Q: What surface does the binder cover on this DNA-packaging protein from Planococcaceae?

The target, possibly one domain of the protein: MAMTLDELKIRINATADDLVLQTKLDDAIDFVCGYLHRTFNDEKPMPLKVKRIVAKYVQSELTFTDGIKSESIDGLSQTFESKSERDNAIKAELRSTGLRKFAWYRG

The starting binder, a nanobody: QLQLVESGGGLVQAGGSLRLSCTASGSAFLMGWFRQGPGKEREFVAYIHLISGSKYYADSVKGRFTISRDNAKNTLYLQMNSLKSEDTAVYYCAAEYTVKGEEKGVWGKGTRVTVSS

Folding the sequences together gives this model.
């Protein structure tokens, strides 16, 4: 197992039940490992810097699942990030870890 | 679009050495070398992660080839020592970079290396 639900829970503030959290965790791990072109397991454990990014992704997905929205009021406004923009921000953090393998690598 | 310009290819005797260069027009986060021998598919040779400095080599070239970079010149090098006839190929520089958050890949035009027996 690359990252446990307990490890996620100590890194985020969430009120969702365990089924929702486990689903979001599994999706986040799949996204991160797919992007890095890596698999993590007991023999090659996930580094802490990657676990923090996984947790950040789950937290972001929980926030946007709750449907937070705002409108301009007296010149004050907020802007929602798109799913694509959020994913790209996570990818940028993953690139900074130095762990992303070359996409064209087959060896 | 990022531009890659290779140089340094040529004819060399088996056991000899050659250094390939690849100059990039901008920044990338991964750069590497691939090659395509006669009648073969393009294969991985070496790459470097430009953020971490980590280097990776195909088993067939480990100990003989060294990848390196000059950050000031945006130039990637491949030092090829103890060359063998099976190293004969067109060598391609490749890079991965970002534009406005989107990842893109690019290949150079290639430089020919011929290793004579």
């Amino acid at each position: 197992m690359a990252m446990t639900l307990d490890e996620l829970k100590i890194r985020i503030n969430a009120t969702a039940d365990d089924l929702v959290l486990q689903t979001k965790l599994d999706d986040a791990i799949d996204f991160v490992c797919g992007y890095l072109h890596r698999t993590f397991n007991d023999e090659k454990p996930m580094p802490l810097k990657v676990k923090r990014i996984v947790a950040k992704y789950v937290q972001s997905e929980l926030t946007f699942t709750d449907g937070i929205k705002s409108e301009s009021i007296d010149g004050l406004s907020q802007t929602f990030e798109s799913k694509s923009e959020r994913d790209n921000a996570i990818k940028a953090e993953l690139r900074s870890t130095g762990l992303r393998k070359f996409a064209w690598y087959r060896g | 679009q990022l531009q890659l310009v290779e140089s340094g290819g040529g004819l060399v005797q088996a056991g000899g050495s050659l250094r390939l260069s690849c100059t990039a027009s901008g920044s990338a986060f991964l750069m590497g070398w691939f090659r395509q021998g006669p009648g073969k598919e393009r294969e991985f040779v070496a790459y470097i992660h430009l953020i971490s400095g980590s280097k990776y080599y195909a088993d067939s070239v480990k100990g003989r080839f060294t990848i390196s970079r000059d950050n000031a010149k945006n130039t990637l090098y491949l030092q090829m020592n103890s060359l063998k006839s099976e190293d004969t190929a067109v060598y391609y520089c490749a890079a991965e970079y970002t534009v406005k958050g989107e990842e893109k890949g690019v290949w150079g035009k290639g430089t020919r290396v011929t290793v004579s027996s």

A: It covers a loop near the target's C-terminus, including R100, F102, W104 and Y105, and helical target residues such as Y35 and R95. The surface thus mixes aromatic rings with positive charges. Numbering is sequential along each chain, with no antibody scheme. All structures and binding outcomes here are computed predictions, not measurements.

Q: What does M31→F in the binder do?

A: It is predicted to bind more weakly than the start. M31 only grazes target F102, and the mutant has no reliable pose. A rigid ring may fit poorly where flexible methionine sits.

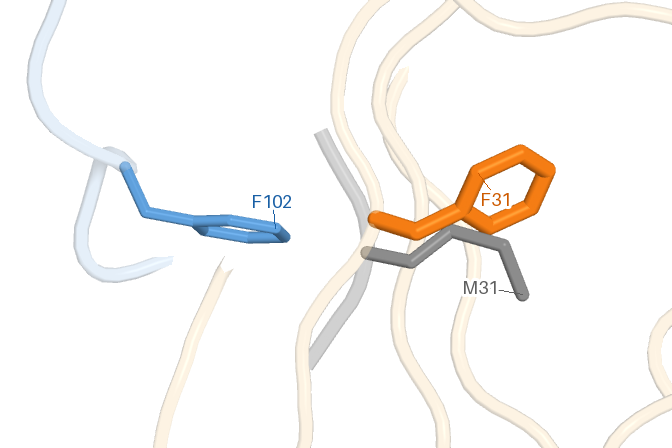
M31→F beside target F102, with the old side chain gray, the new one orange and target residues blue. Only one of the repeated predictions is pictured each time, with dashes for its possible hydrogen bonds; a bond that most other predictions lack is treated as absent in the text.

Q: And A95→L?

A: That scores below the start. Binder A95 lightly touches target F102 and W104. The leucine variant cannot be placed confidently, so crowding is only a possible explanation.

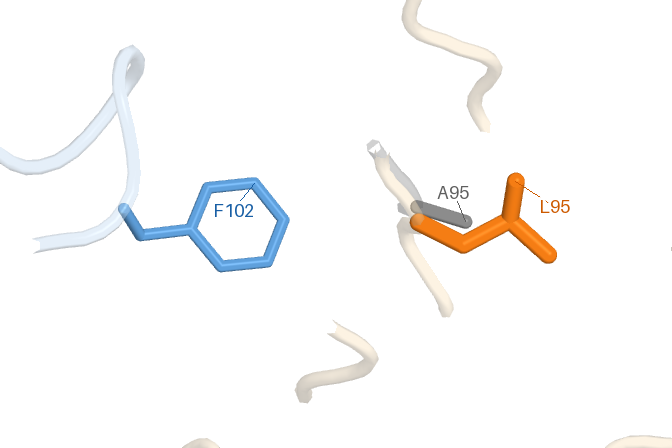
A95→L with target F102.

Q: How does V106→N fare?

A: It scores about level with the start, which remains the running best. Valine brushes target W104, while asparagine makes no steady contact, suggesting that this touch matters little.

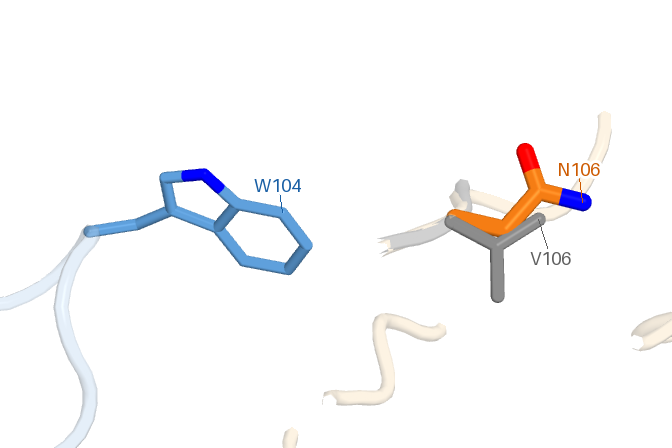
V106→N with target W104.

Q: What about E96→M?

A: The calculation disfavors it. Binder E96 forms a salt bridge with target R100, lies against target F102 and A103, and hydrogen-bonds to that alanine's backbone. The mutant's pose is uncertain, but neutral methionine cannot supply the carboxylate's charge pairing.

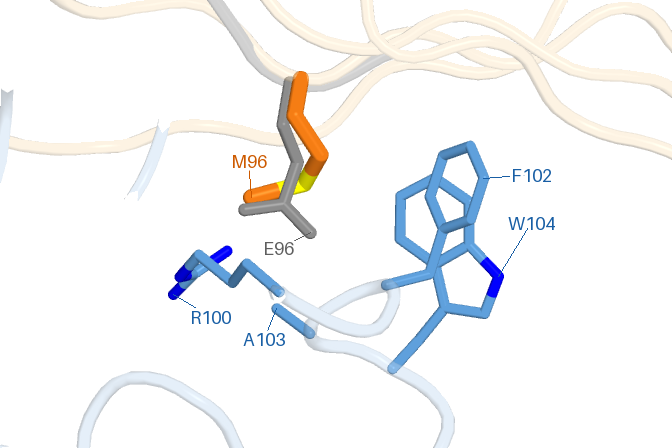
E96→M with target R100, F102, A103 and W104.

Q: What happens with L30→T?

A: It is predicted to bind far more weakly. Leucine rests against target F102, and no dependable pose emerges with threonine. A shorter, more polar side chain probably covers that ring less well.

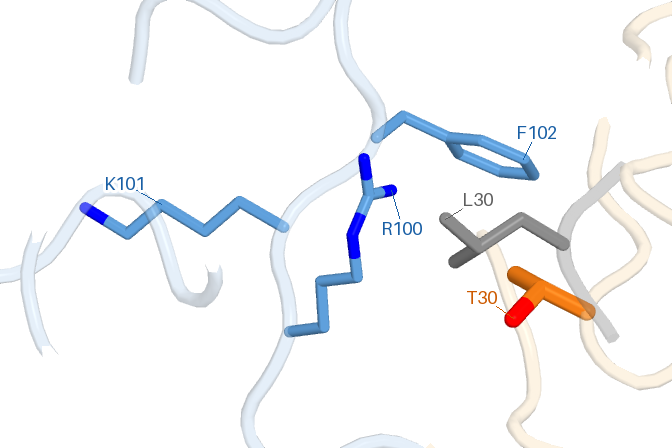
L30→T with target R100, K101 and F102.

Q: And H49→E?

A: This step scores below the start. Binder H49 sits against target G98, and the new contacts are unclear. Although the target loop carries positive charges, an acid apparently does not suit every position facing it.

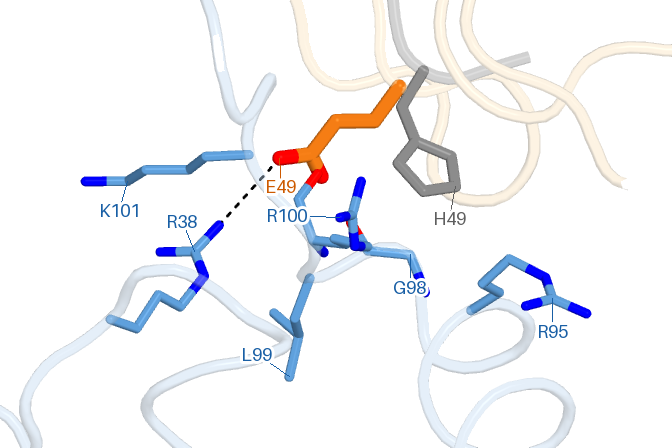
H49→E with target R38, R95 and G98 through K101.

Q: How does F29→Q compare?

A: Weaker binding is predicted. Binder F29 lies against target R95 and R100, and aromatic faces generally pair well with arginine. Glutamine may forfeit that broad contact, though its placement is unresolved.

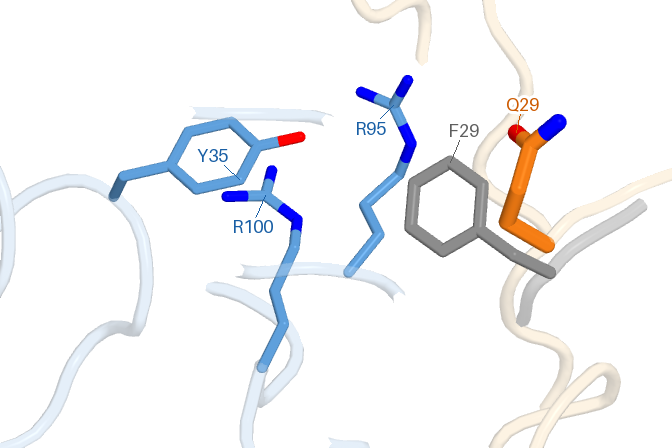
F29→Q with target Y35, R95 and R100.

Q: What does A95→M do?

A: It is disfavored by the calculation. Alanine's light contact with target F102 and W104 gives way to an uncertain pose. Since leucine and methionine both lose, this binder position may have room only for something small.

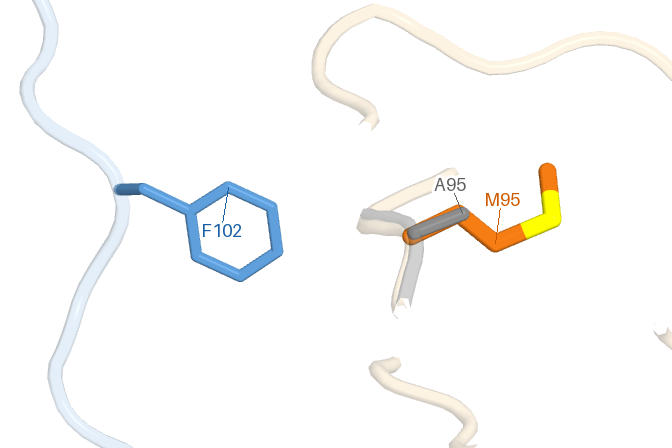
A95→M with target F102.

Q: And S52→Y?

A: It scores below the start, still the running best. Serine just reaches target G98, and the tyrosine variant has no trustworthy pose. Bulk could be the problem, but the contacts do not settle it.

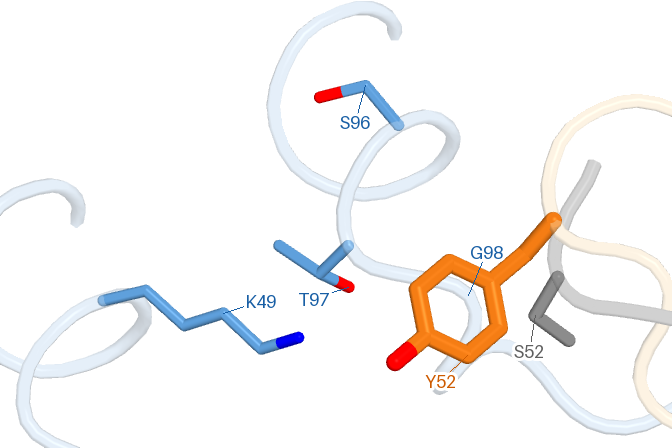
S52→Y with target K49, S96, T97 and G98.

Q: What about T98→V?

A: It is predicted to bind more tightly and becomes the running best. Both side chains rest against target R95. Valine keeps threonine's branched shape but replaces the hydroxyl with a methyl, which may better suit the hydrocarbon stretch of that arginine.

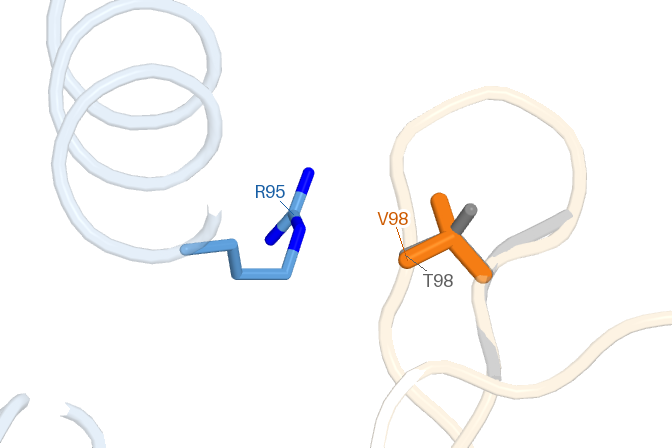
T98→V with target R95.

Q: With V98 carried forward, how does G105→Y fare?

A: The calculation disfavors it. Binder G105 hardly meets target W104, whereas tyrosine contacts target A103 and W104 and hydrogen-bonds to target R100. However, binder A94 loses target W104, and binder E96 loses both its packing with target F102 and its bond to the target A103 backbone. The added contacts seem to displace more useful ones.

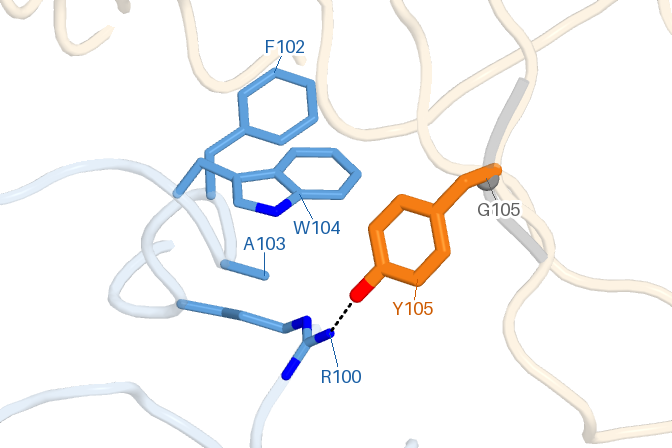
G105→Y with target R100, F102, A103 and W104.

Q: What does L30→I do?

A: It scores above the running best and is kept alongside V98. Isoleucine retains leucine's contact with target F102 and also reaches target R100 in this model. Threonine branches at the same carbon yet loses heavily, so the gain plausibly needs hydrophobic bulk as well as shape.

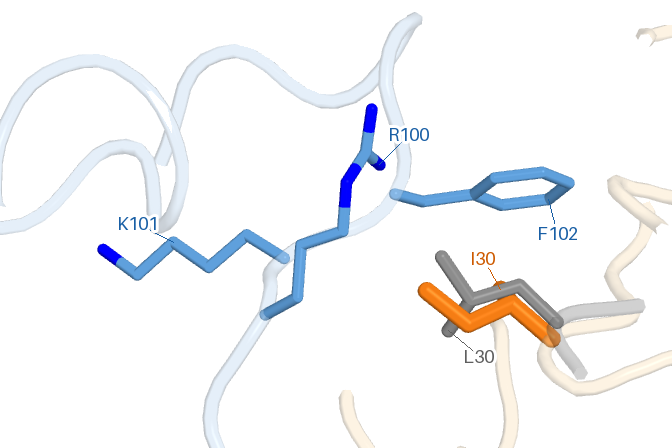
L30→I with target R100, K101 and F102.

Q: And F29→Y?

A: Much weaker binding is predicted. In the running best, F29 leans on target R95. Tyrosine keeps that contact and adds packing and a hydrogen bond with target R100, but binder E103 loses its salt bridge to the same arginine. The hydroxyl may be competing with a more valuable partner.

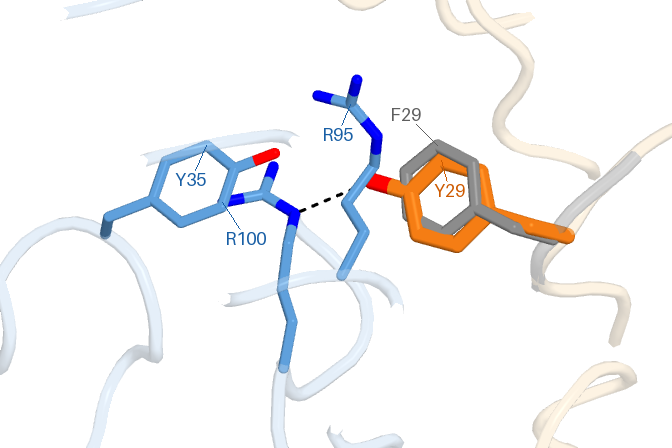
F29→Y with target Y35, R95 and R100.

Q: How does E103→D compare?

A: The calculation favors it, and D103 joins I30 and V98 in the running best. Either acid touches and hydrogen-bonds to target Y35 and forms salt bridges with target R95 and R100. The contacts therefore do not explain the gain, though the shorter aspartate may give up less freedom on binding.

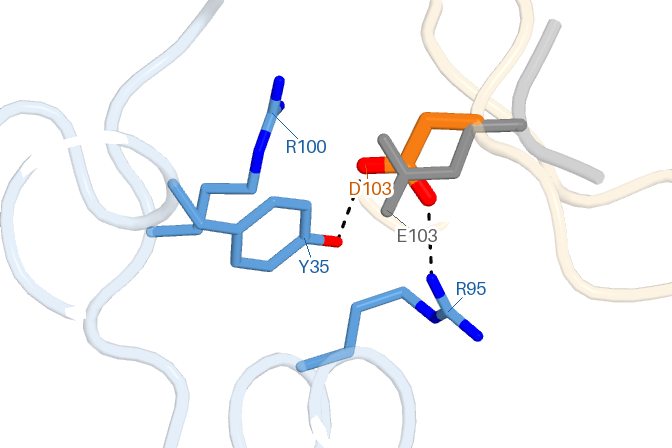
E103→D with target Y35, R95 and R100.

Q: What happens with D103→Y?

A: It scores far below the running best. Aspartate links target Y35, R95 and R100, while the tyrosine variant cannot be positioned reliably. Losing the charge and adding a large ring probably disrupts that network.

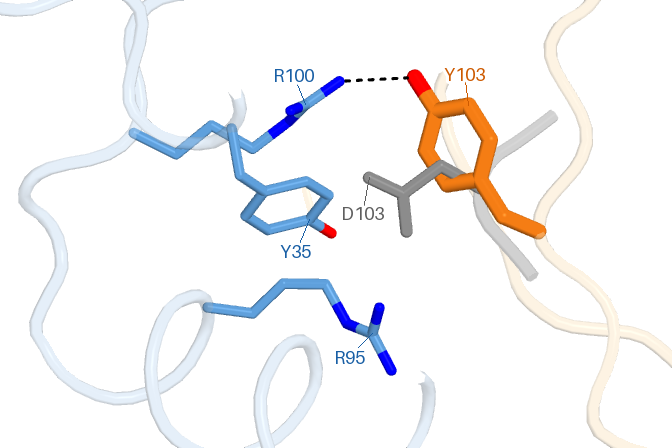
D103→Y with target Y35, R95 and R100.

Q: What about Y47→L?

A: This mutation is strongly disfavored by the calculation. Binder Y47 contacts target F102 and Y105, but leucine keeps only the former. Binder H49 gains packing with target R100 and hydrogen bonds to the target backbone at G98 and R100, while binder S52 and E96 lose their packing with target G98 and A103, respectively. Spanning both target rings appears to matter more than the new bonds.

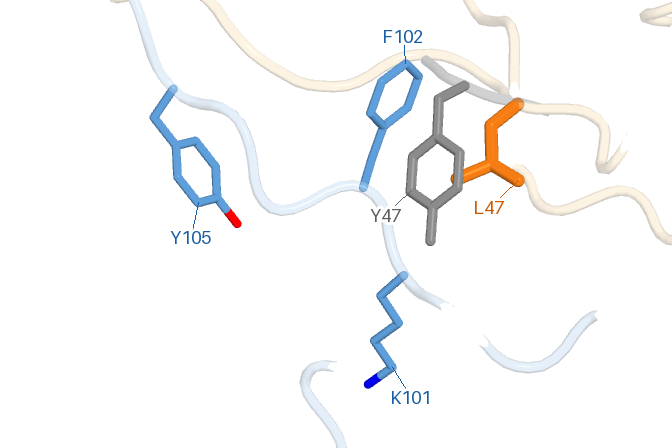
Y47→L with target K101, F102 and Y105.

Q: And D103→L?

A: It is predicted to bind more weakly. Leucine rests against target R100, without aspartate's salt bridges or its bond to target Y35. Binder I30 gains contact with target R100, but binder E96 loses its bond to the target A103 backbone. Together with the tyrosine result, this suggests that the position needs an acid.

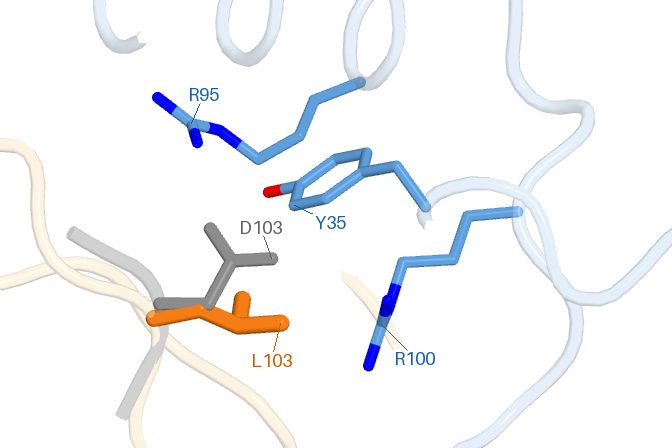
D103→L with target Y35, R95 and R100.

Q: How does G32→R fare?

A: It scores far below the running best. Binder G32 makes only glancing contact with target F102, and the mutant's arrangement is uncertain. A long, positive side chain may lack room beside the target's rings or be repelled by its basic loop.

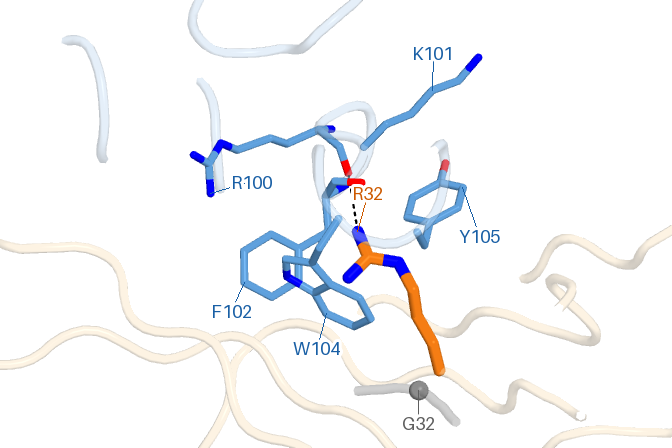
G32→R with target R100, K101, F102, W104 and Y105.

Q: What does Y47→R do?

A: The calculation disfavors it. Arginine keeps target F102, adds target K101 and hydrogen-bonds to the target G107 backbone, but it loses target Y105 and sits near the like charge of target R38. Binder H49 and Y56 gain bonds to the target backbone, while binder S52 and E96 again lose packing with target G98 and A103. As with leucine, losing the aromatic contact is a likely cost, here perhaps joined by repulsion.

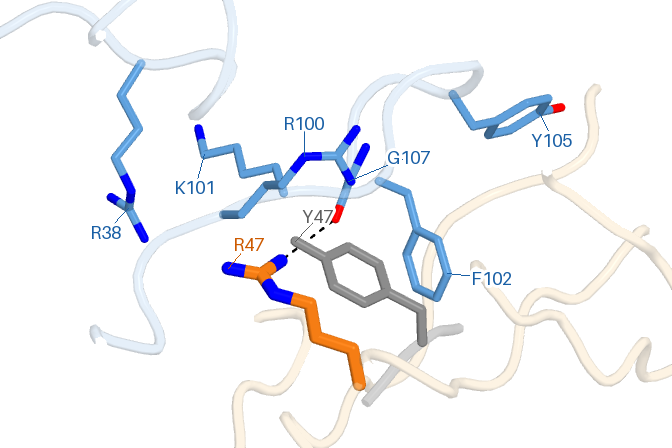
Y47→R with target R38, R100, K101, F102, Y105 and G107.

Q: Which design comes out best overall?

A: The one carrying L30→I + T98→V + E103→D. These conservative mutations, each favored in its own step, together score far above the start. The predicted interface is moderately confident.

Its sequence: QLQLVESGGGLVQAGGSLRLSCTASGSAFIMGWFRQGPGKEREFVAYIHLISGSKYYADSVKGRFTISRDNAKNTLYLQMNSLKSEDTAVYYCAAEYVVKGEDKGVWGKGTRVTVSS

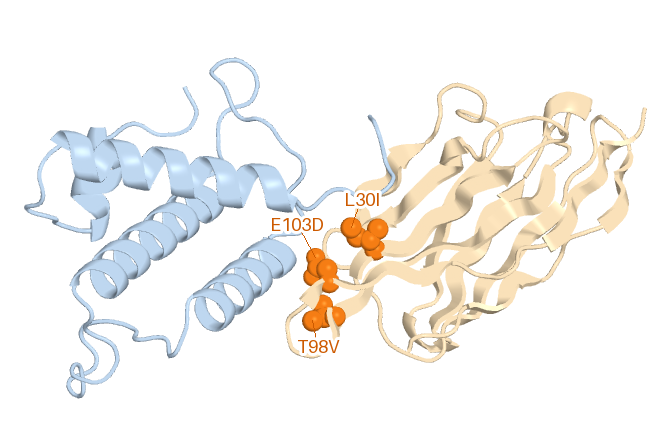
The whole complex, with the target pale blue, the binder pale orange and the side chains changed by L30→I + T98→V + E103→D as orange spheres.

Q: What does this target want from a binder?

A: Around target Y35, R95 and R100, the predictions favor well-placed acids with nonpolar neighbors. In the binder, that means glutamate at 96, aspartate in preference to glutamate at 103, phenylalanine at 29 and valine at 98.

Over target F102, W104 and Y105, they favor hydrophobic and aromatic cover, notably isoleucine at binder position 30 and tyrosine at 47. Binder F34, F44, A94 and W107 also line this patch, and binder I51 meets target R95 and S96, though no step tests them. Beside target G98, binder H49 and S52 are preferred to the replacements tried.

The predictions argue against removing either acid, adding polarity at binder positions 29 and 30, or adding bulk at 31, 32, 52, 95 and 105. They favor refining the existing fit over adding contacts that disturb the salt bridges or the packing on the target's rings.